The target was a YtkA-like domain-containing protein from Gloeobacterales. The site lay mainly on its β-strands, where nonpolar side chains mixed with polar and positively charged ones, and extended to a helix near its N-terminus.

Target sequence: MKPTQIATALLLSAMLVFPGFAYGKPKHGGQVVAVQGHQFELVVEPEAKGTHLDLFISDPSDKPVTTATVKMQVIGPDGQRTVLPLKYGGGHYTVVLPGAAKGEYKVVTLATVSGKKLNSRFNFNL

The starting design was a helical minibinder of 68 residues: MTEEEREMAELRREVVPIAQNQTRNFLAEMARNGKPVTPEAIAEFLRELRIILEFTWGAERIAKLLAQ

All structures and outcomes here were computed rather than measured, and remain unverified predictions. Each step made replacements in the template, meaning the best design so far, and was compared with it. Replacements always refer to binder residues.

## Step 1: Phe55→Gln

The Phe55→Gln variant's predicted affinity sank below the template's. Phe55, in the binder's second helix, had rested against target Lys71, Met72, Gln73, Val83, Val108 and Leu110. A polar amide probably made a poor substitute for a ring on this partly hydrophobic patch, although the variant could not be placed reliably enough to read its contacts.

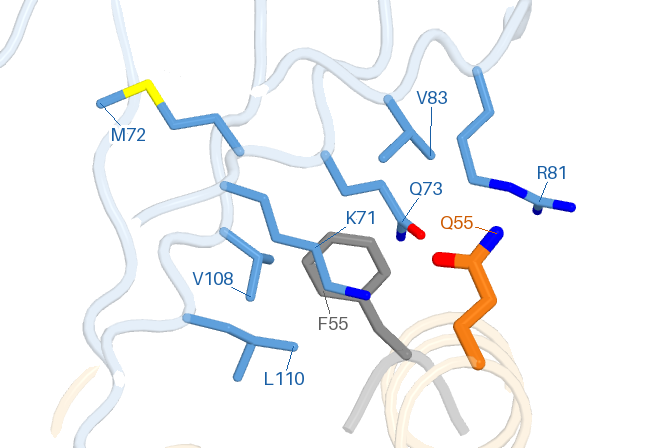
Phe55→Gln, with the old side chain in gray, the new one in orange and target residues, including Gln73, Val83 and Val108, in blue. The close-ups each come from a single predicted structure, whose polar contacts are dashed; some don't hold up in repeat predictions, and the text doesn't count them.

## Step 2: Gln68→Asn

Gln68→Asn left predicted binding basically where it was. The binder's last residue had grazed target Lys2 and Thr4, and the shorter amide still brushed Lys2. The binder shifted on the target without evident benefit, and the template was kept.

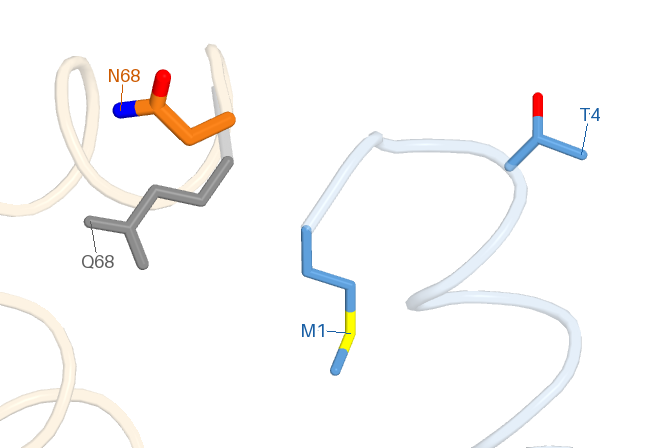
Gln68→Asn beside target Met1 and Thr4.

## Step 3: Ala28→Ser

With Ala28→Ser in place, modelled binding stayed level. Alanine at this first-helix position had no lasting contact, and serine only skimmed target Phe21. Its hydroxyl found no hydrogen-bond partner on the target, and the replacement was dropped.

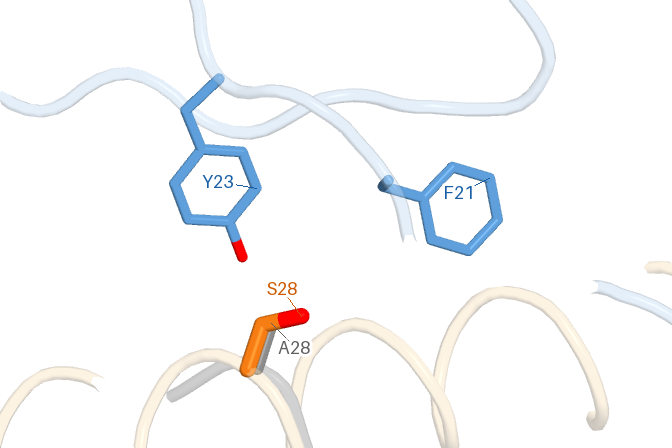
Ala28→Ser with target Phe21 and Tyr23.

## Step 4: Phe55→Asp

The Phe55→Asp variant's expected affinity fell below the template's. Aspartate formed a salt bridge with target Lys71 and a hydrogen bond to Gln73, but gave up the ring's contacts with Met72, Val83, Val108 and Leu110. The binder also moved, and its Asn25 lost a hydrogen bond to the backbone of target Ala34. The new polar interactions apparently could not repay these losses.

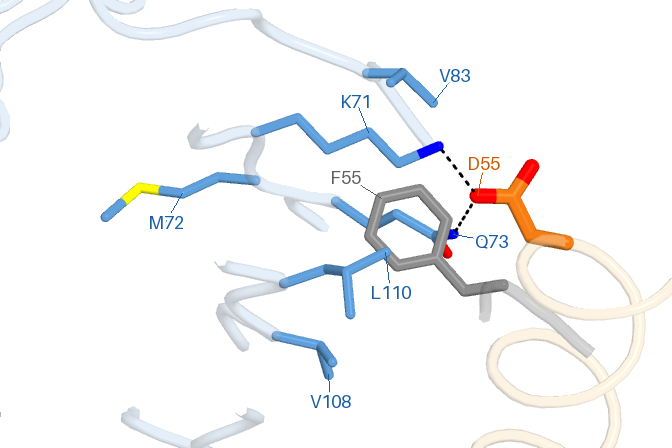
Phe55→Asp among target Lys71, Gln73, Val108 and Leu110.

## Step 5: Leu46→Ile and Ala67→Glu

Together, Leu46→Ile and Ala67→Glu pushed computed binding neither up nor down. Isoleucine in the second helix reached target Leu10, which leucine had not held, while position 67 in the third helix had no stable partner in either form. Neither replacement was kept.

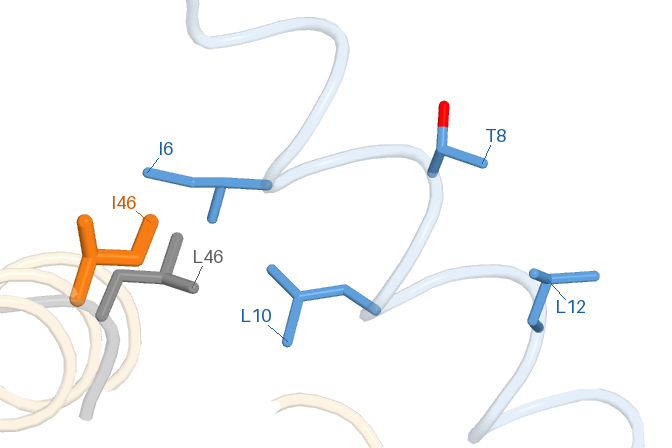
Leu46→Ile near target Ile6, Thr8, Leu10 and Leu12.

## Step 6: Phe26→Trp and Trp57→Tyr

With Phe26→Trp and Trp57→Tyr in place, predicted binding rose sharply. Both rings at first-helix position 26 only grazed target Arg121, and both at second-helix position 57 leaned on target Lys117. The binder shifted, however, bringing its Arg24 onto target Val17 and its Leu27 onto target Ala14, while its Ile18 eased away from Lys117.

Resizing the rings may have seated the helices better, but their own contacts did not explain the gain, and neither could be credited alone. This variant became the template.

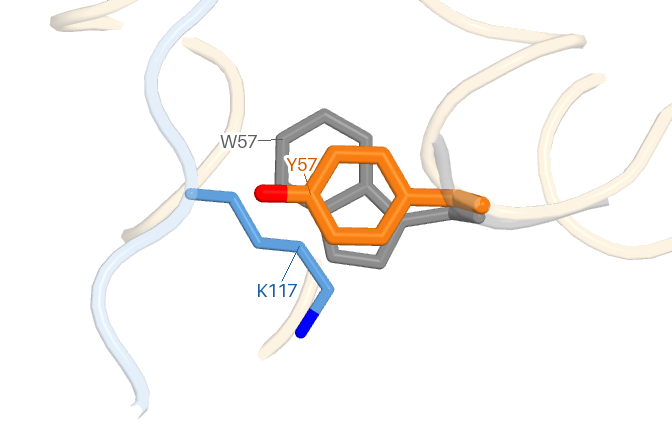
Trp57→Tyr beside target Lys117.

## Step 7: Arg32→Asn and Phe55→Tyr

The predicted affinity of the variant carrying Arg32→Asn and Phe55→Tyr sank far below the template's. Arg32, in the first helix, had made only glancing contact with target Tyr23, whereas Phe55 had covered a broad patch. That made the tyrosine the likelier cause, but the replacements came together and yielded no dependable arrangement of the complex to inspect.

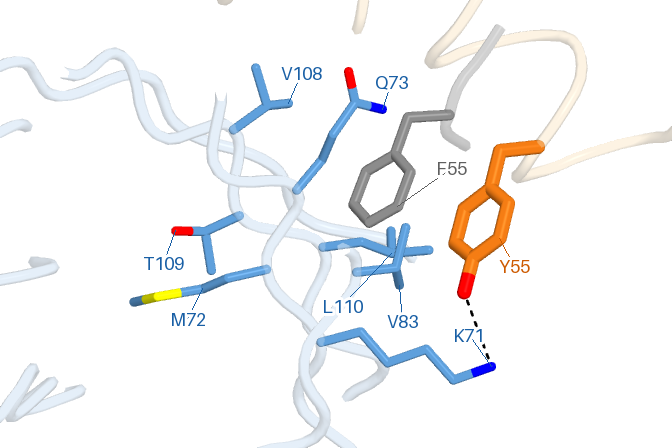
Phe55→Tyr with target residues including Lys71, Val83, Val108 and Leu110.

## Step 8: Asn25→Ser and Phe55→Lys

Asn25→Ser and Phe55→Lys pushed modelled binding downward. In the first helix, serine lay against target Arg121 instead of hydrogen-bonding to the Ala34 backbone. Lysine reached target Gln73 and Arg81 but left the nonpolar residues that phenylalanine had covered, as might be expected of a charge that is costly to bury. Either loss could have contributed.

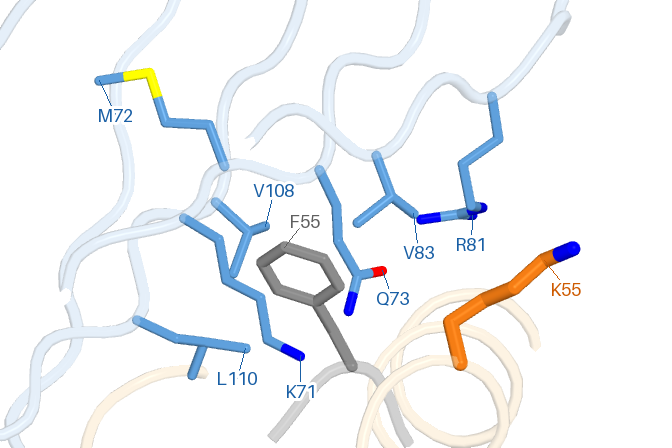
Phe55→Lys among target Gln73, Arg81, Val83 and Val108.

## Step 9: Gln20→Thr and Leu65→Val

With Gln20→Thr and Leu65→Val in place, computed binding held steady. First-helix position 20 brushed target Ser13 before and after, and shortening third-helix position 65 removed only a faint contact with target Met1. Both seemed peripheral, and the template stood.

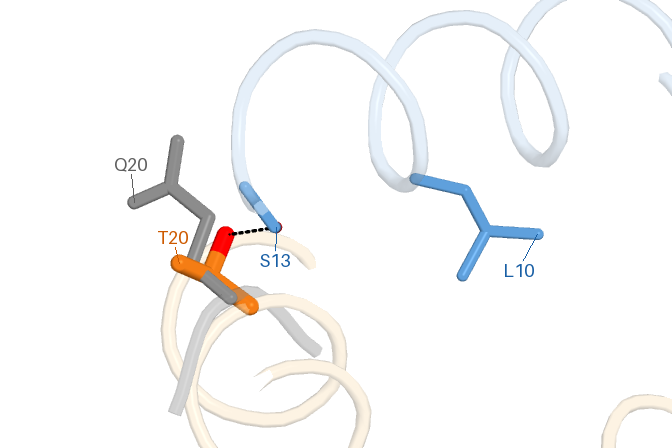
Gln20→Thr near target Leu10 and Ser13.

## Step 10: Gln20→Glu

The Gln20→Glu variant's expected affinity stayed level with the template's. Glutamate, similar in shape to glutamine but charged, settled more firmly against target Ser13. It formed no salt bridge or hydrogen bond with the target and was not retained.

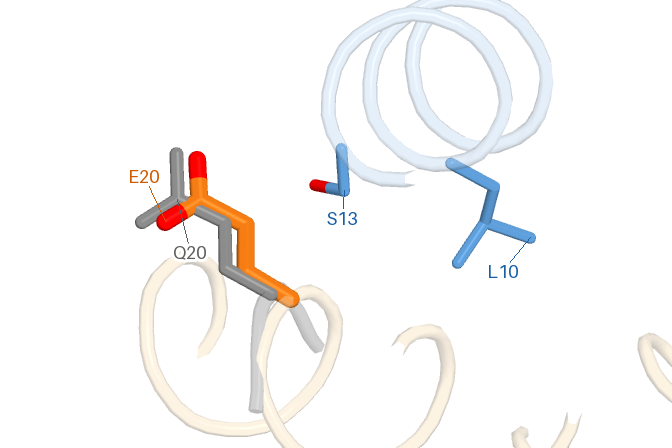
Gln20→Glu with target Leu10 and Ser13.

## Step 11: Phe55→Tyr

On its own, Phe55→Tyr pushed predicted binding steeply downward. Tyrosine still met target Lys71, Gln73 and Val83 but lost Met72, Val108 and Leu110. Binder Gln22 and Asn25 also lost their hydrogen bonds to the target backbone.

Tyrosine adds only a hydroxyl, so the patch probably lacked the room or a suitable partner to bury that group. This replacement alone could have accounted for the fall in step 7.

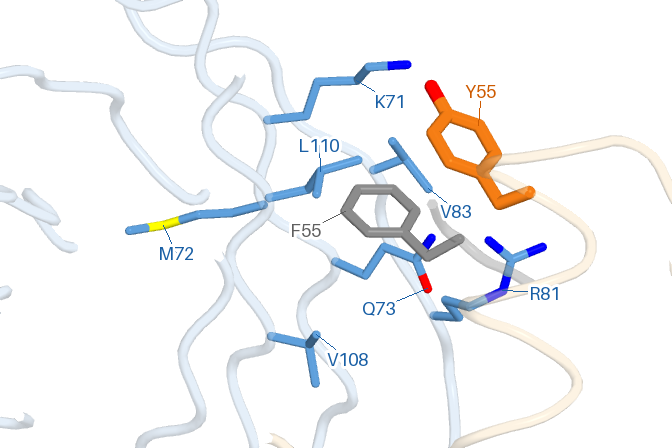
Phe55→Tyr among target Met72, Gln73, Val108 and Leu110.

## Step 12: Ile18→Ser

With Ile18→Ser in place, modelled binding rose. Isoleucine in the first helix had sat loosely beside target Gln36, Lys117 and Asn119, whereas serine hydrogen-bonded to Asn119. Binder Gln22 gained a hydrogen bond to the same residue, and binder Phe45 and Ile52 settled against target Arg121 and Ser120, respectively. A small hydroxyl apparently suited these polar surroundings better than a branched hydrocarbon, and Ser18 joined the template.

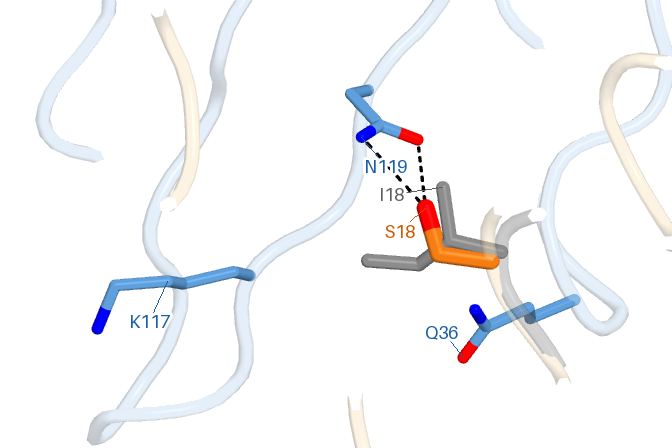
Ile18→Ser beside target Gln36, Lys117 and Asn119.

## Step 13: Gln22→Asn and Arg24→Gln

The predicted affinity of the variant with Gln22→Asn and Arg24→Gln, both in the first helix, rose above the template's. Asn22 kept the hydrogen bond to the side chain of target Asn119, though not the one to its backbone. Position 24, whose arginine had by then lain against target Phe21, now met Val17.

A shorter amide may have been easier to hold in place, and removing a charge beside nonpolar residues may have helped, but the effects were not separated. Both replacements entered the template.

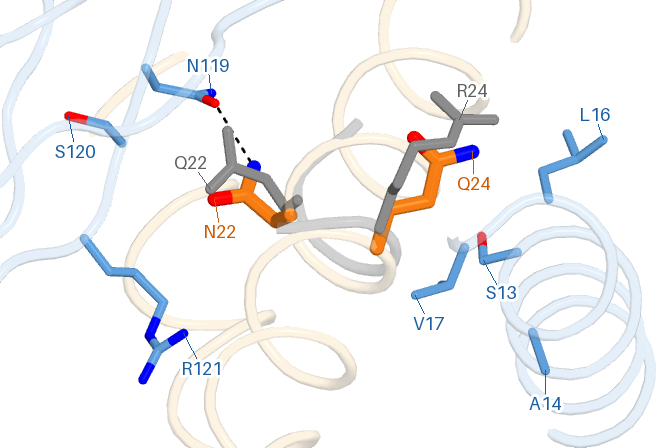
Gln22→Asn and Arg24→Gln with target residues including Val17, Asn119 and Arg121.

## Step 14: Asn25→Ser and Glu48→Asp

Asn25→Ser and Glu48→Asp left computed binding basically unmoved. Position 25 traded its hydrogen bond with target Ala34 for one from its own backbone to Tyr23. In the second helix, the shorter Asp48 kept a salt bridge to target Lys106 but lost that to Arg121. New contacts, including a hydrogen bond from binder Glu29 to target Asn123, may have compensated. The template was unchanged.

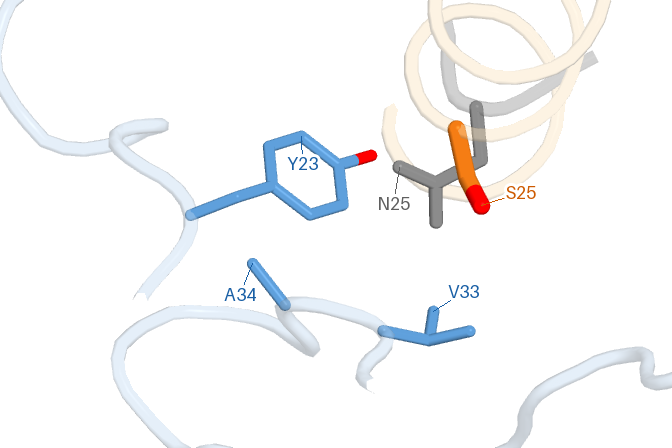
Asn25→Ser near target Tyr23, Val33 and Ala34.

## Step 15: Ala19→Pro and Leu66→Met

With Ala19→Pro and Leu66→Met in place, predicted binding fell. Neither original residue had a lasting contact. Proline now grazed target Leu10, and methionine in the third helix rested on target Ile6, which did not explain the decline. Proline lacks the backbone hydrogen-bond donor that a helix uses and may have strained the first helix, though it was not tested alone.

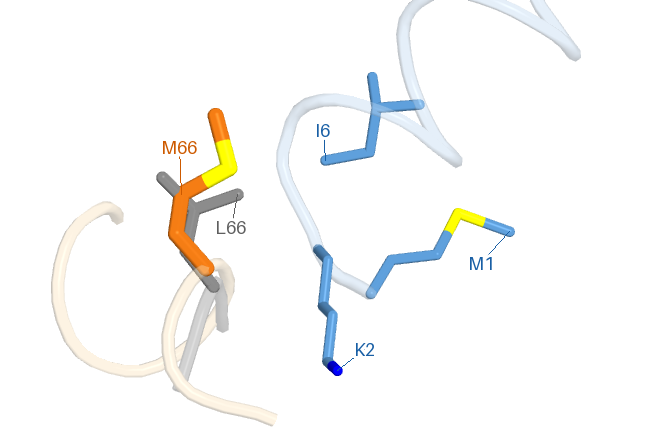
Leu66→Met beside target Met1, Lys2 and Ile6.

## Step 16: Gln24→Ala and Glu44→Thr

The expected affinity of the variant with Gln24→Ala and Glu44→Thr roughly matched the template's. Alanine met target Phe18 and Phe21 instead of Val17, while threonine in the second helix gave up a salt bridge to target Lys106. Either the lost contacts mattered little or the new ones offset them. Neither replacement was carried forward.

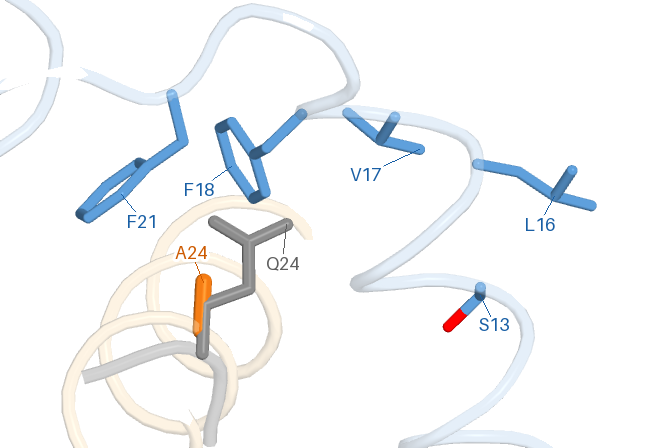
Gln24→Ala among target Val17, Phe18 and Phe21.

## Step 17: Ala19→Leu

Ala19→Leu made basically no difference to modelled binding. Leucine just reached target Ala9 and Ser13, where alanine had no stable contact, and it was not adopted. This tolerance of bulk suggested that any harm from proline here had involved the backbone.

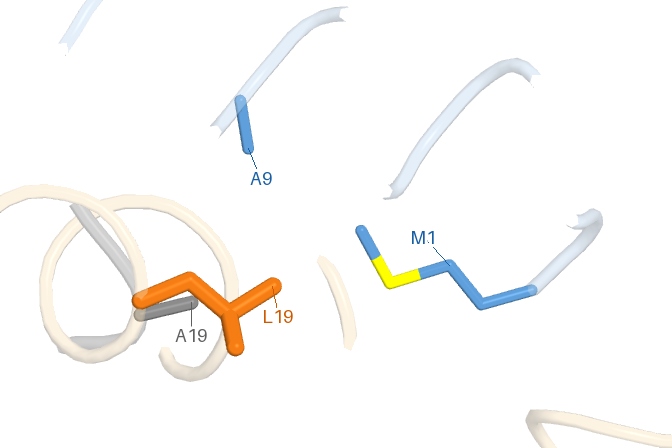
Ala19→Leu with target Met1 and Ala9.

## Step 18: Pro17→Val and Trp26→Phe

With Pro17→Val and Trp26→Phe in place, computed binding stayed level, and the template stood. Valine in the first helix lay more closely against target Gln36 than proline had, and the restored phenylalanine skimmed target Arg121 just as tryptophan did. This hinted that Tyr57 had mattered more in step 6, although valine could have masked a cost of losing Trp26.

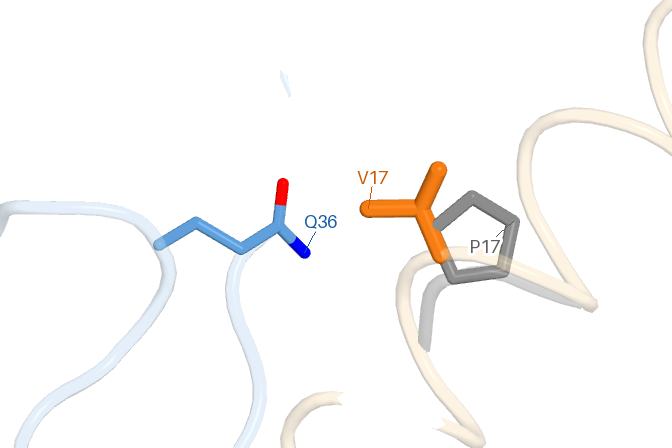
Pro17→Val beside target Gln36.

## Step 19: Leu27→His and Phe55→Asp

The predicted affinity of the variant with Leu27→His and Phe55→Asp dropped far below the template's. Histidine in the first helix brushed target Ala14 much as leucine had. Aspartate replaced the ring's broad contact with only a hydrogen bond to target Gln73, and neighboring binder Thr56 lost its hold on target Leu110 and Asn119. Step 4 pointed to aspartate as the main cause, without excluding a cost from histidine.

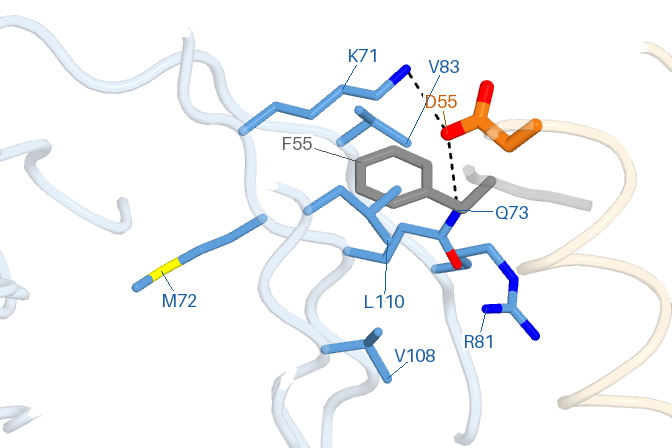
Phe55→Asp among target Gln73, Val83, Val108 and Leu110.

## What the target wanted from a binder

The best design emerged from step 13. It carried Ile18→Ser, Gln22→Asn, Arg24→Gln, Phe26→Trp and Trp57→Tyr, and was predicted to bind far better than the start, through a confidently modelled interface.

Final sequence: MTEEEREMAELRREVVPSAQNNTQNWLAEMARNGKPVTPEAIAEFLRELRIILEFTYGAERIAKLLAQ

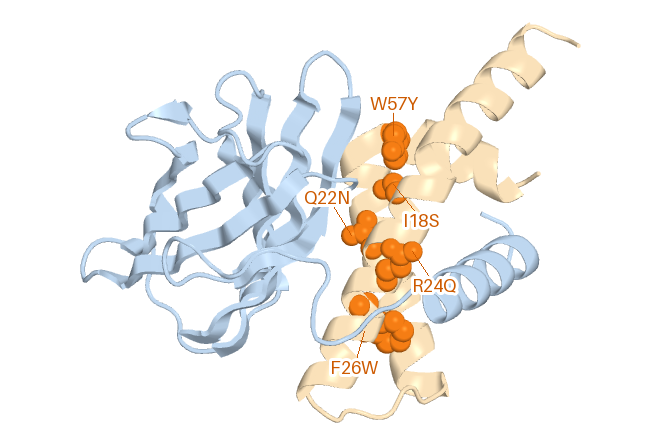
The final complex, with the target in pale blue, the binder in pale orange and side chains that differ from the start as orange spheres.

Above all, the predictions favored phenylalanine at binder position 55, spread over the patch around target Val83, Val108 and Leu110. Nearby, they favored a nonpolar Ile52 against target Val108, a small Thr56 touching Leu110 and hydrogen-bonding to Asn119, and an aromatic Tyr57 along Lys117, although positions 52 and 56 were never varied.

On the first helix, the favored design used short polar side chains. Its Ser18 and Asn22 hydrogen-bonded to target Asn119, and its Asn21 and Asn25 to the target backbone around Ala34. The binder's acidic Glu29, Glu44 and Glu48 complemented target Lys106 and Arg121, although some of these salt bridges, like the Asn25 hydrogen bond, were lost in paired replacements at no net predicted cost.

The predictions argued against polar or charged side chains at binder position 55, even tyrosine, and more tentatively against proline at position 19. Simply adding contacts with the target's N-terminal stretch did little for predicted binding.